# Substitutions in a minibinder against a DinB-like protein

The target is a bacterial DinB-like domain-containing protein.

Target sequence: MSLPLVKHYCDILEITPSMLNTWLIEMPDDVIRQNEGGDTWRPIDIVGHLIHNEETDWLPRIQIIMGSGEDKNFEPFDRMAQFQRFKGFSLVELLNMFSSLRFRNVREIRKLNLTERDLEQEGIHPAFGRVTLRQLLAAYVVHDQTHIYQIARCVSYPLRDEVGPWNDYLKILNQN

Starting binder, 73 residues, the first template: DDEEEALALLREMEENKPDEEELREAFEYINDQAEELLKSSPDGENPSDDLKFYHKLLRRFWDLYMRVRRRRR

A model of the two together, with the target as the first chain:
């Protein structure tokens, strides 16, 4: 019998690929390749980042916690890998790849049939030290939201000088 | 011919009323092909035509899965 919490998280995680596809697939190329100023990432880079997380962060770390091995240390995550790895990919290809990987990862999590005791098992994060599976799963869910917000900032930024008196009202344009 | 087999599977799923598990199994079968092709792809290069085919197909499976899932809520 699966935990309602884990089912809820998995249901949420499955929504993100559909949301990103609907939101971004019809965007003009210049919108998905424009950042929010400075050295910030573009929407296409953010999707690449999500893919790299899907392959090297979430599921591998869950498997370390749930595995029988004594070494519970997580490998460091390369936050910048997307820039080299996915340089030649279109947004459509990246969205397809993200959808594929997310579906696989969520299915693997459902198959673990996690119990309440499992959620208290720990891994060792290179920056945060001891973390529980409960915390890791919650972070997985919230991480999507952080990057959705980041993409929303990228989409909003080109219009910052066009919104006139709404500038002070629209908090997304006034980060910091 | 793996691509013809994958297309036949998609047509079968689109024409029938598959449940969520049937769609997950079909998706996973096709996704294994895409993952192998990706593992052999050099960093920074465009995806191969074969990889593009499988990812495009998987997107269609995913869209179907989300429709089935929404009907069960």

All structures and outcomes here come from computational prediction, and none has been measured.

1. With tyrosine in place of the binder's Glu35, the mutant looks like neither a better nor a worse binder than the template in the prediction. Glu35, on helix 2, forms a salt bridge with target Arg104, whereas the tyrosine packs against Arg104 and Leu101. Elsewhere, binder Asn31 settles against target Ser100 and binder Asp32 pairs with target Arg107, while binder Arg24 and Trp62 lose some packing. The gains and losses may cancel here, and the template stays.

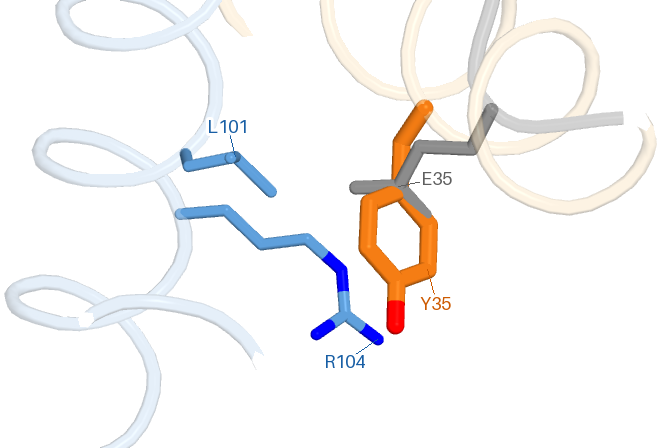
Tyrosine in place of Glu35, near target Leu101 and Arg104, with the old side chain gray, the new one orange and the target's residues blue. The close-ups each come from a single predicted structure, whose polar contacts are dashed; the text follows the consensus of the predictions, so the two can differ.

2. With glutamate in place of Asp32, tryptophan in place of Leu38 and histidine in place of Lys56, binding is expected to stay level with the template. Leu38, on helix 2, touches only target Met97; the larger tryptophan also reaches Phe86 and Phe89 and hydrogen-bonds to target Glu55. Binder position 32 has no steady partner either way, and 56 only grazes target Asn96. The added contacts bring no net gain, and nothing is kept.

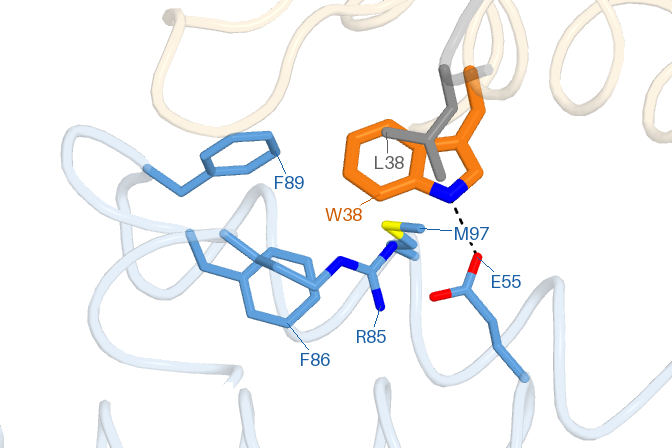
Tryptophan in place of Leu38, near target Glu55, Phe86, Phe89 and Met97.

3. The predicted affinity of a mutant with valine in place of Glu28 and phenylalanine in place of Leu58 comes out far behind the template's. It cannot be placed reliably on the target. Valine cannot make Glu28's salt bridge to target Arg107, and a ring at 58, on helix 3, might crowd target Ser100, which the leucine just brushes. Either could be responsible.

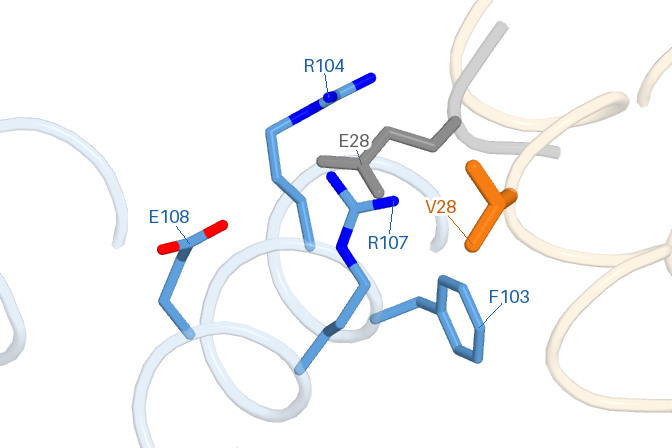
Valine in place of Glu28, near target Phe103, Arg104, Arg107 and Glu108.

4. Lysine in place of Phe27, aspartate in place of Glu35 and alanine in place of Pro47 together show greatly reduced predicted binding, with no dependable bound arrangement. In the template, Phe27 lies on target Ser100 and Phe103, Glu35 reaches target Arg104, and Pro47, in a loop, rests on target Phe89 and Glu93. A charge against Phe103, a shorter acid and a smaller loop residue are all plausible costs, but they cannot be separated.

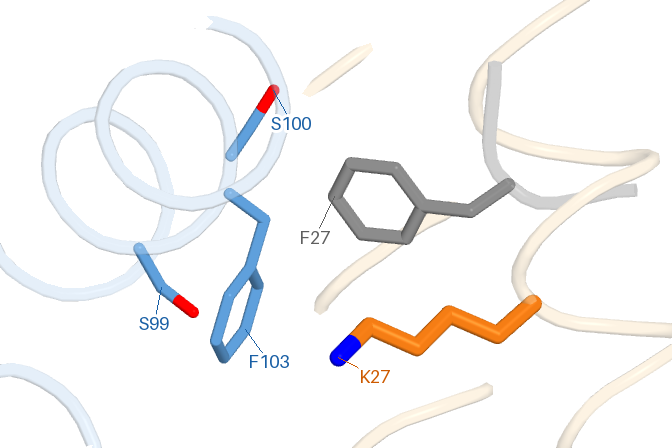
Lysine in place of Phe27, near target Ser99, Ser100 and Phe103.

5. Here the model has leucine in place of Asn31, which appears to impair binding. The asparagine, on helix 2, hydrogen-bonds to target Ser100, and the mutant's position on the target becomes uncertain. Leucine is similar in size but has no polar group, so the lost hydrogen bond is the likely cause.

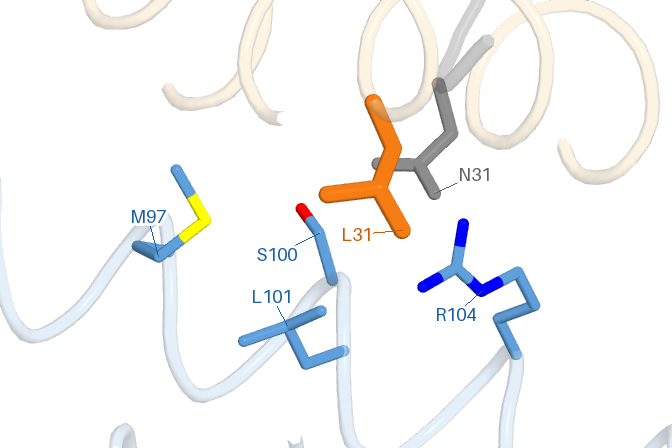
Leucine in place of Asn31, near target Met97, Ser100, Leu101 and Arg104.

6. Relative to the template, phenylalanine in place of Glu21, leucine in place of Phe27 and valine in place of Leu38 make a better predicted binder. Leu27 keeps target Phe103 but gives up Ser100, Val38 lets go of target Met97, and position 21 has no steady contact before or after. Binder Glu28 now packs on Phe103, and Asn31 packs on Ser100 and hydrogen-bonds to its backbone, though binder Arg24 and Arg59 lose some packing. The smaller side chains may let helix 2 seat better, but none can be credited alone. This mutant becomes the template.

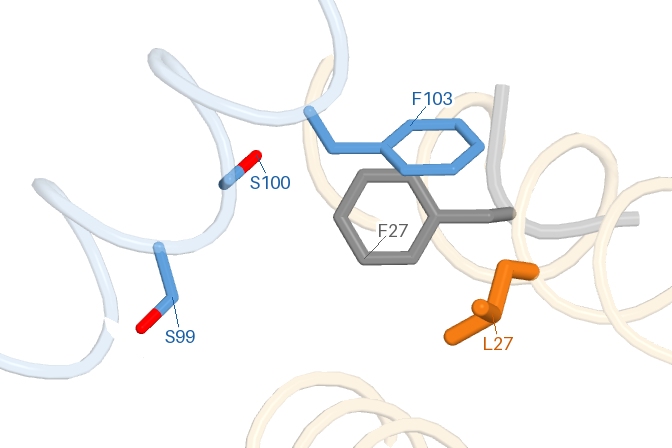
Leucine in place of Phe27, near target Ser99, Ser100 and Phe103.

7. With tyrosine in place of Glu35 and threonine in place of Tyr65, the modelled mutant looks like a far worse binder than the template. No convincing complex emerges. Glu35 both packs and pairs with target Arg104, while Tyr65, on helix 3, packs on and hydrogen-bonds to target Glu14, probably beyond a threonine's reach. Polar anchors on both helices are changed at once, so the blame is unresolved.

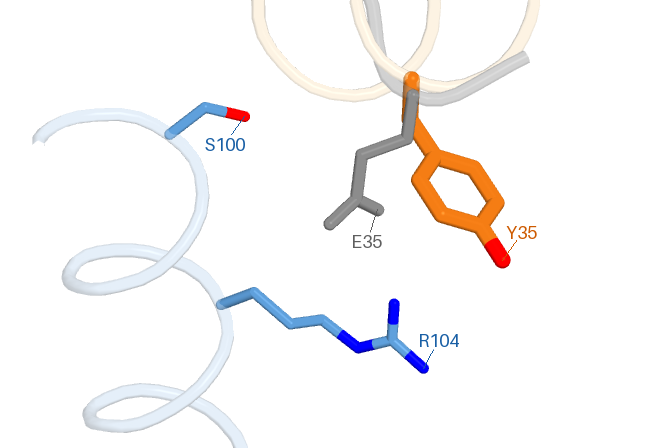
Tyrosine in place of Glu35, laid onto the earlier design's pose, near target Ser100 and Arg104.

8. With tyrosine in place of Arg24 and leucine in place of Pro47, binding is expected to increase over the template. Arg24 forms a salt bridge with target Glu14 but also sits near the like charge of target Arg110. Tyr24 drops both and packs on target Phe103. Leu47 rests on target Glu93 as the proline did, and binder Tyr65 loses its packing on Glu14. Trading repulsion for aromatic contact is an attractive explanation, although the loop substitution may contribute. Both are carried forward.

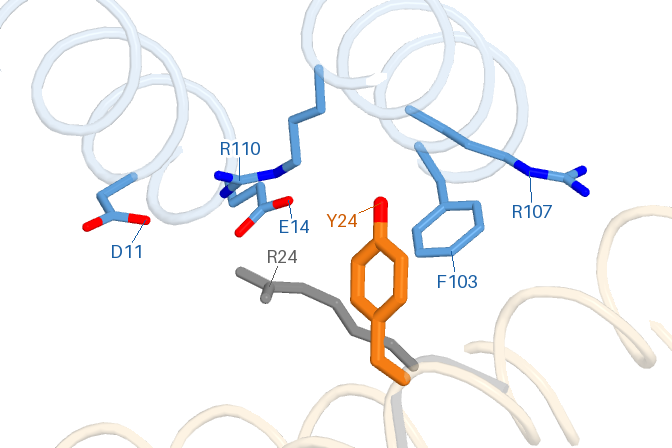
Tyrosine in place of Arg24, near target Glu14, Phe103, Arg107 and Arg110.

9. With asparagine in place of both His55 and Trp62, predicted affinity comes out far behind the template's. The mutant finds no well-defined seat. His55 packs on target Asn96 and Met97, while Trp62 spans target Glu14, Pro17, Ser99 and Phe103 and hydrogen-bonds to the Glu14 backbone. Small amides presumably cannot cover the surface these helix 3 rings do, though their separate shares are unclear.

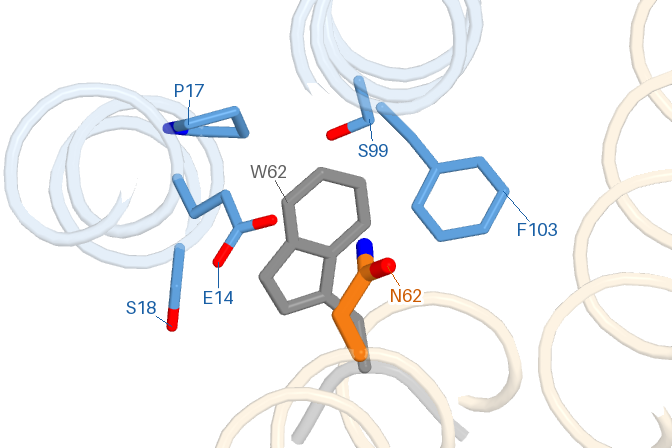
Asparagine in place of Trp62, near target Glu14, Pro17, Ser99 and Phe103.

10. Tyrosine in place of Glu35, alone on the current template, shows sharply reduced predicted binding. The salt bridge to target Arg104 is forfeited, and the complex is no longer modelled with confidence. The same substitution is neutral in mutant 1, so background matters. Perhaps the compensation seen there is unavailable, since binder Asn31 has already settled against target Ser100.

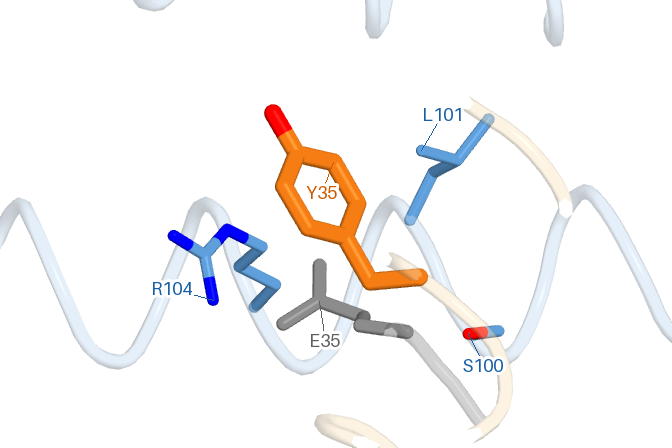
Tyrosine in place of Glu35, near target Ser100, Leu101 and Arg104.

11. Modelling leucine in place of Asn31 together with tyrosine in place of Glu35 appears to impair binding severely. The binder's placement is unreliable. In the template, Asn31 hydrogen-bonds to both the side chain and backbone of target Ser100 and packs on Phe103, and Glu35 holds target Arg104. Hydrophobic bulk seems a poor replacement for these polar links, consistent with mutants 5 and 10.

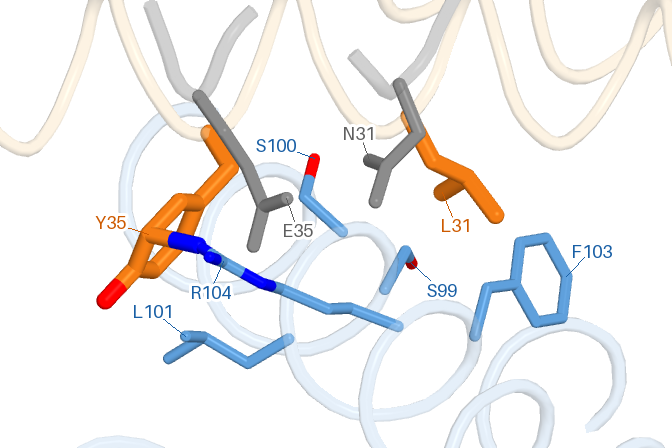
Leucine in place of Asn31 and tyrosine in place of Glu35, near target Ser100, Phe103 and Arg104.

12. Relative to the template, asparagine in place of His55 makes a much poorer predicted binder. Again no trustworthy pose results. Losing the ring that lies on target Asn96 and Met97 seems sufficient by itself, so mutant 9 tells us little about Trp62.

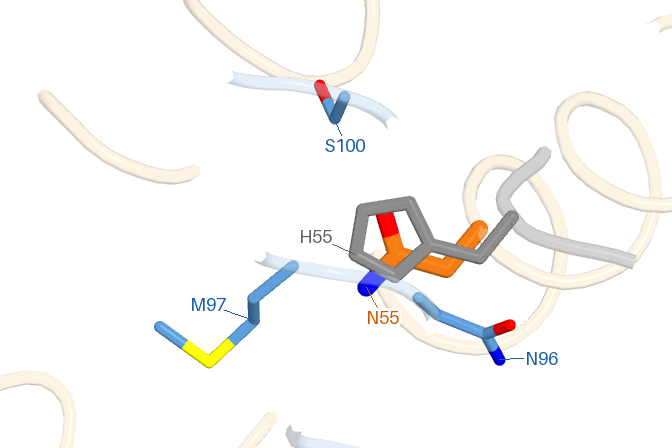
Asparagine in place of His55, near target Asn96, Met97 and Ser100.

13. With tyrosine in place of His55, the mutant looks like a better binder than the template in the model. Its target partners remain Asn96 and Met97, so no new contact explains the gain. The order of asparagine, then histidine, then tyrosine suggests that a larger flat surface covers this patch better. This becomes the template.

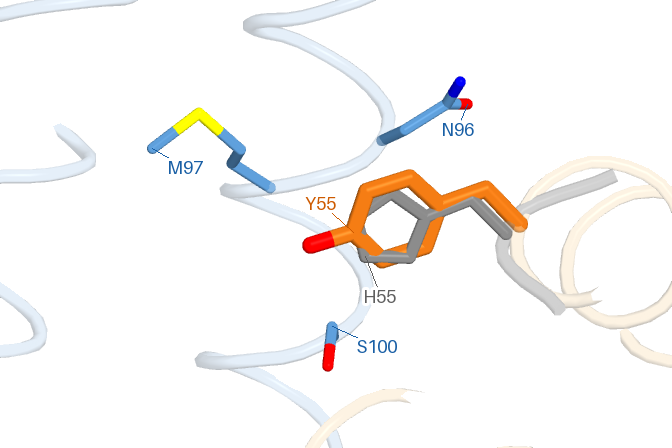
Tyrosine in place of His55, near target Asn96, Met97 and Ser100.

14. With glycine in place of Pro42, serine in place of Leu51 and lysine in place of Arg69, binding is expected to fall far below the template's. Lys69, on helix 3, keeps the salt bridges to target Asp11 and Glu14 but loses the arginine's packing and backbone hydrogen bond at Asp11. Binder Tyr65 also loses its hydrogen bond to Glu14. Positions 42 and 51 make no steady target contact, but glycine and serine could loosen the binder's own fold, so the lysine may not be the cause.

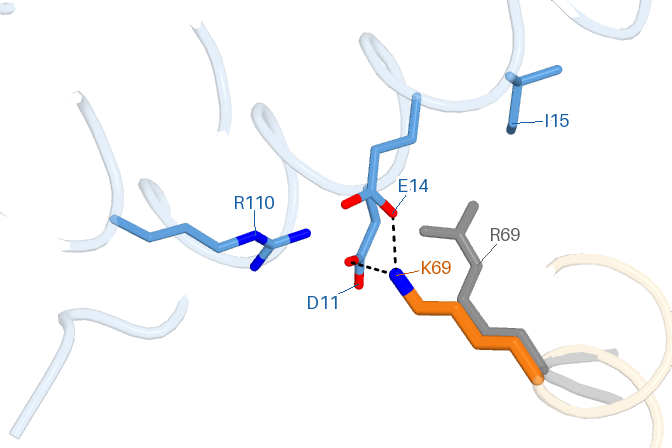
Lysine in place of Arg69, near target Asp11, Glu14, Ile15 and Arg110.

15. With aspartate in place of Glu25, tyrosine in place of Glu35 and glycine in place of Pro42, predicted affinity comes out far behind the template's. Tyr35 packs on target Arg104 without the salt bridge, and binder Arg59 slips off target Asn21. Positions 25 and 42 have no steady target partner. The lost charge pair fits mutant 10, although a more flexible loop could also matter.

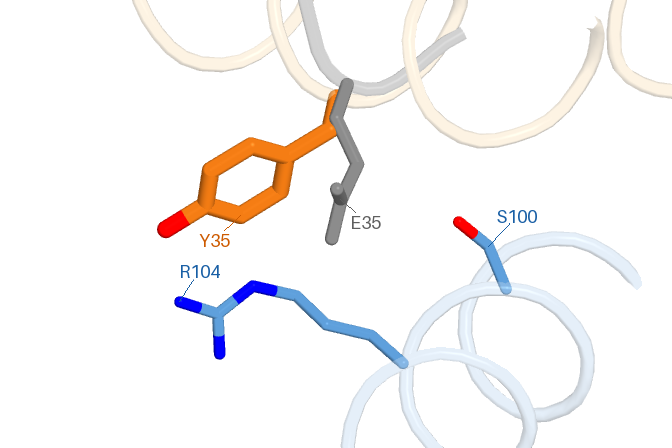
Tyrosine in place of Glu35, near target Ser100 and Arg104.

The best design overall is mutant 13, which carries Phe21, Tyr24, Leu27, Val38, Leu47 and Tyr55. Its interface is modelled with confidence, and it is predicted to bind far better than the starting design.

Final sequence: DDEEEALALLREMEENKPDEFELYEALEYINDQAEELVKSSPDGENLSDDLKFYYKLLRRFWDLYMRVRRRRR

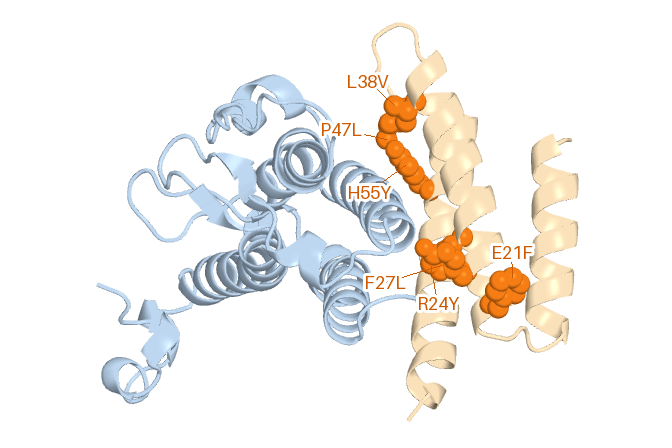
The final complex, with the target pale blue, the binder pale orange and the side chains that differ from the start as orange spheres.

For this target, the predictions favor nonpolar packing flanked by specific polar partners. On binder helix 2, that means Tyr24 and Leu27 against target Phe103, an asparagine at 31 to hydrogen-bond target Ser100, and acids at 28, 32 and 35 facing target Arg107 and Arg104. On helix 3, they favor a large aromatic at 55 over target Asn96 and Met97. The best design also keeps Trp62 between target Pro17 and Phe103, and Tyr65 and Arg69 at the target's acidic Asp11 and Glu14. Single substitutions back the choices at 31, 35 and 55; the rest are inferred from contacts and combined changes.

The predictions argue against leucine at 31, a small amide at 55, and tyrosine at 35 once the surrounding interface has been refined. More tentatively, they discourage adding positive charge near target Arg110 or putting glycine in place of the binder's Pro42, and extra bulk at 38 shows no benefit.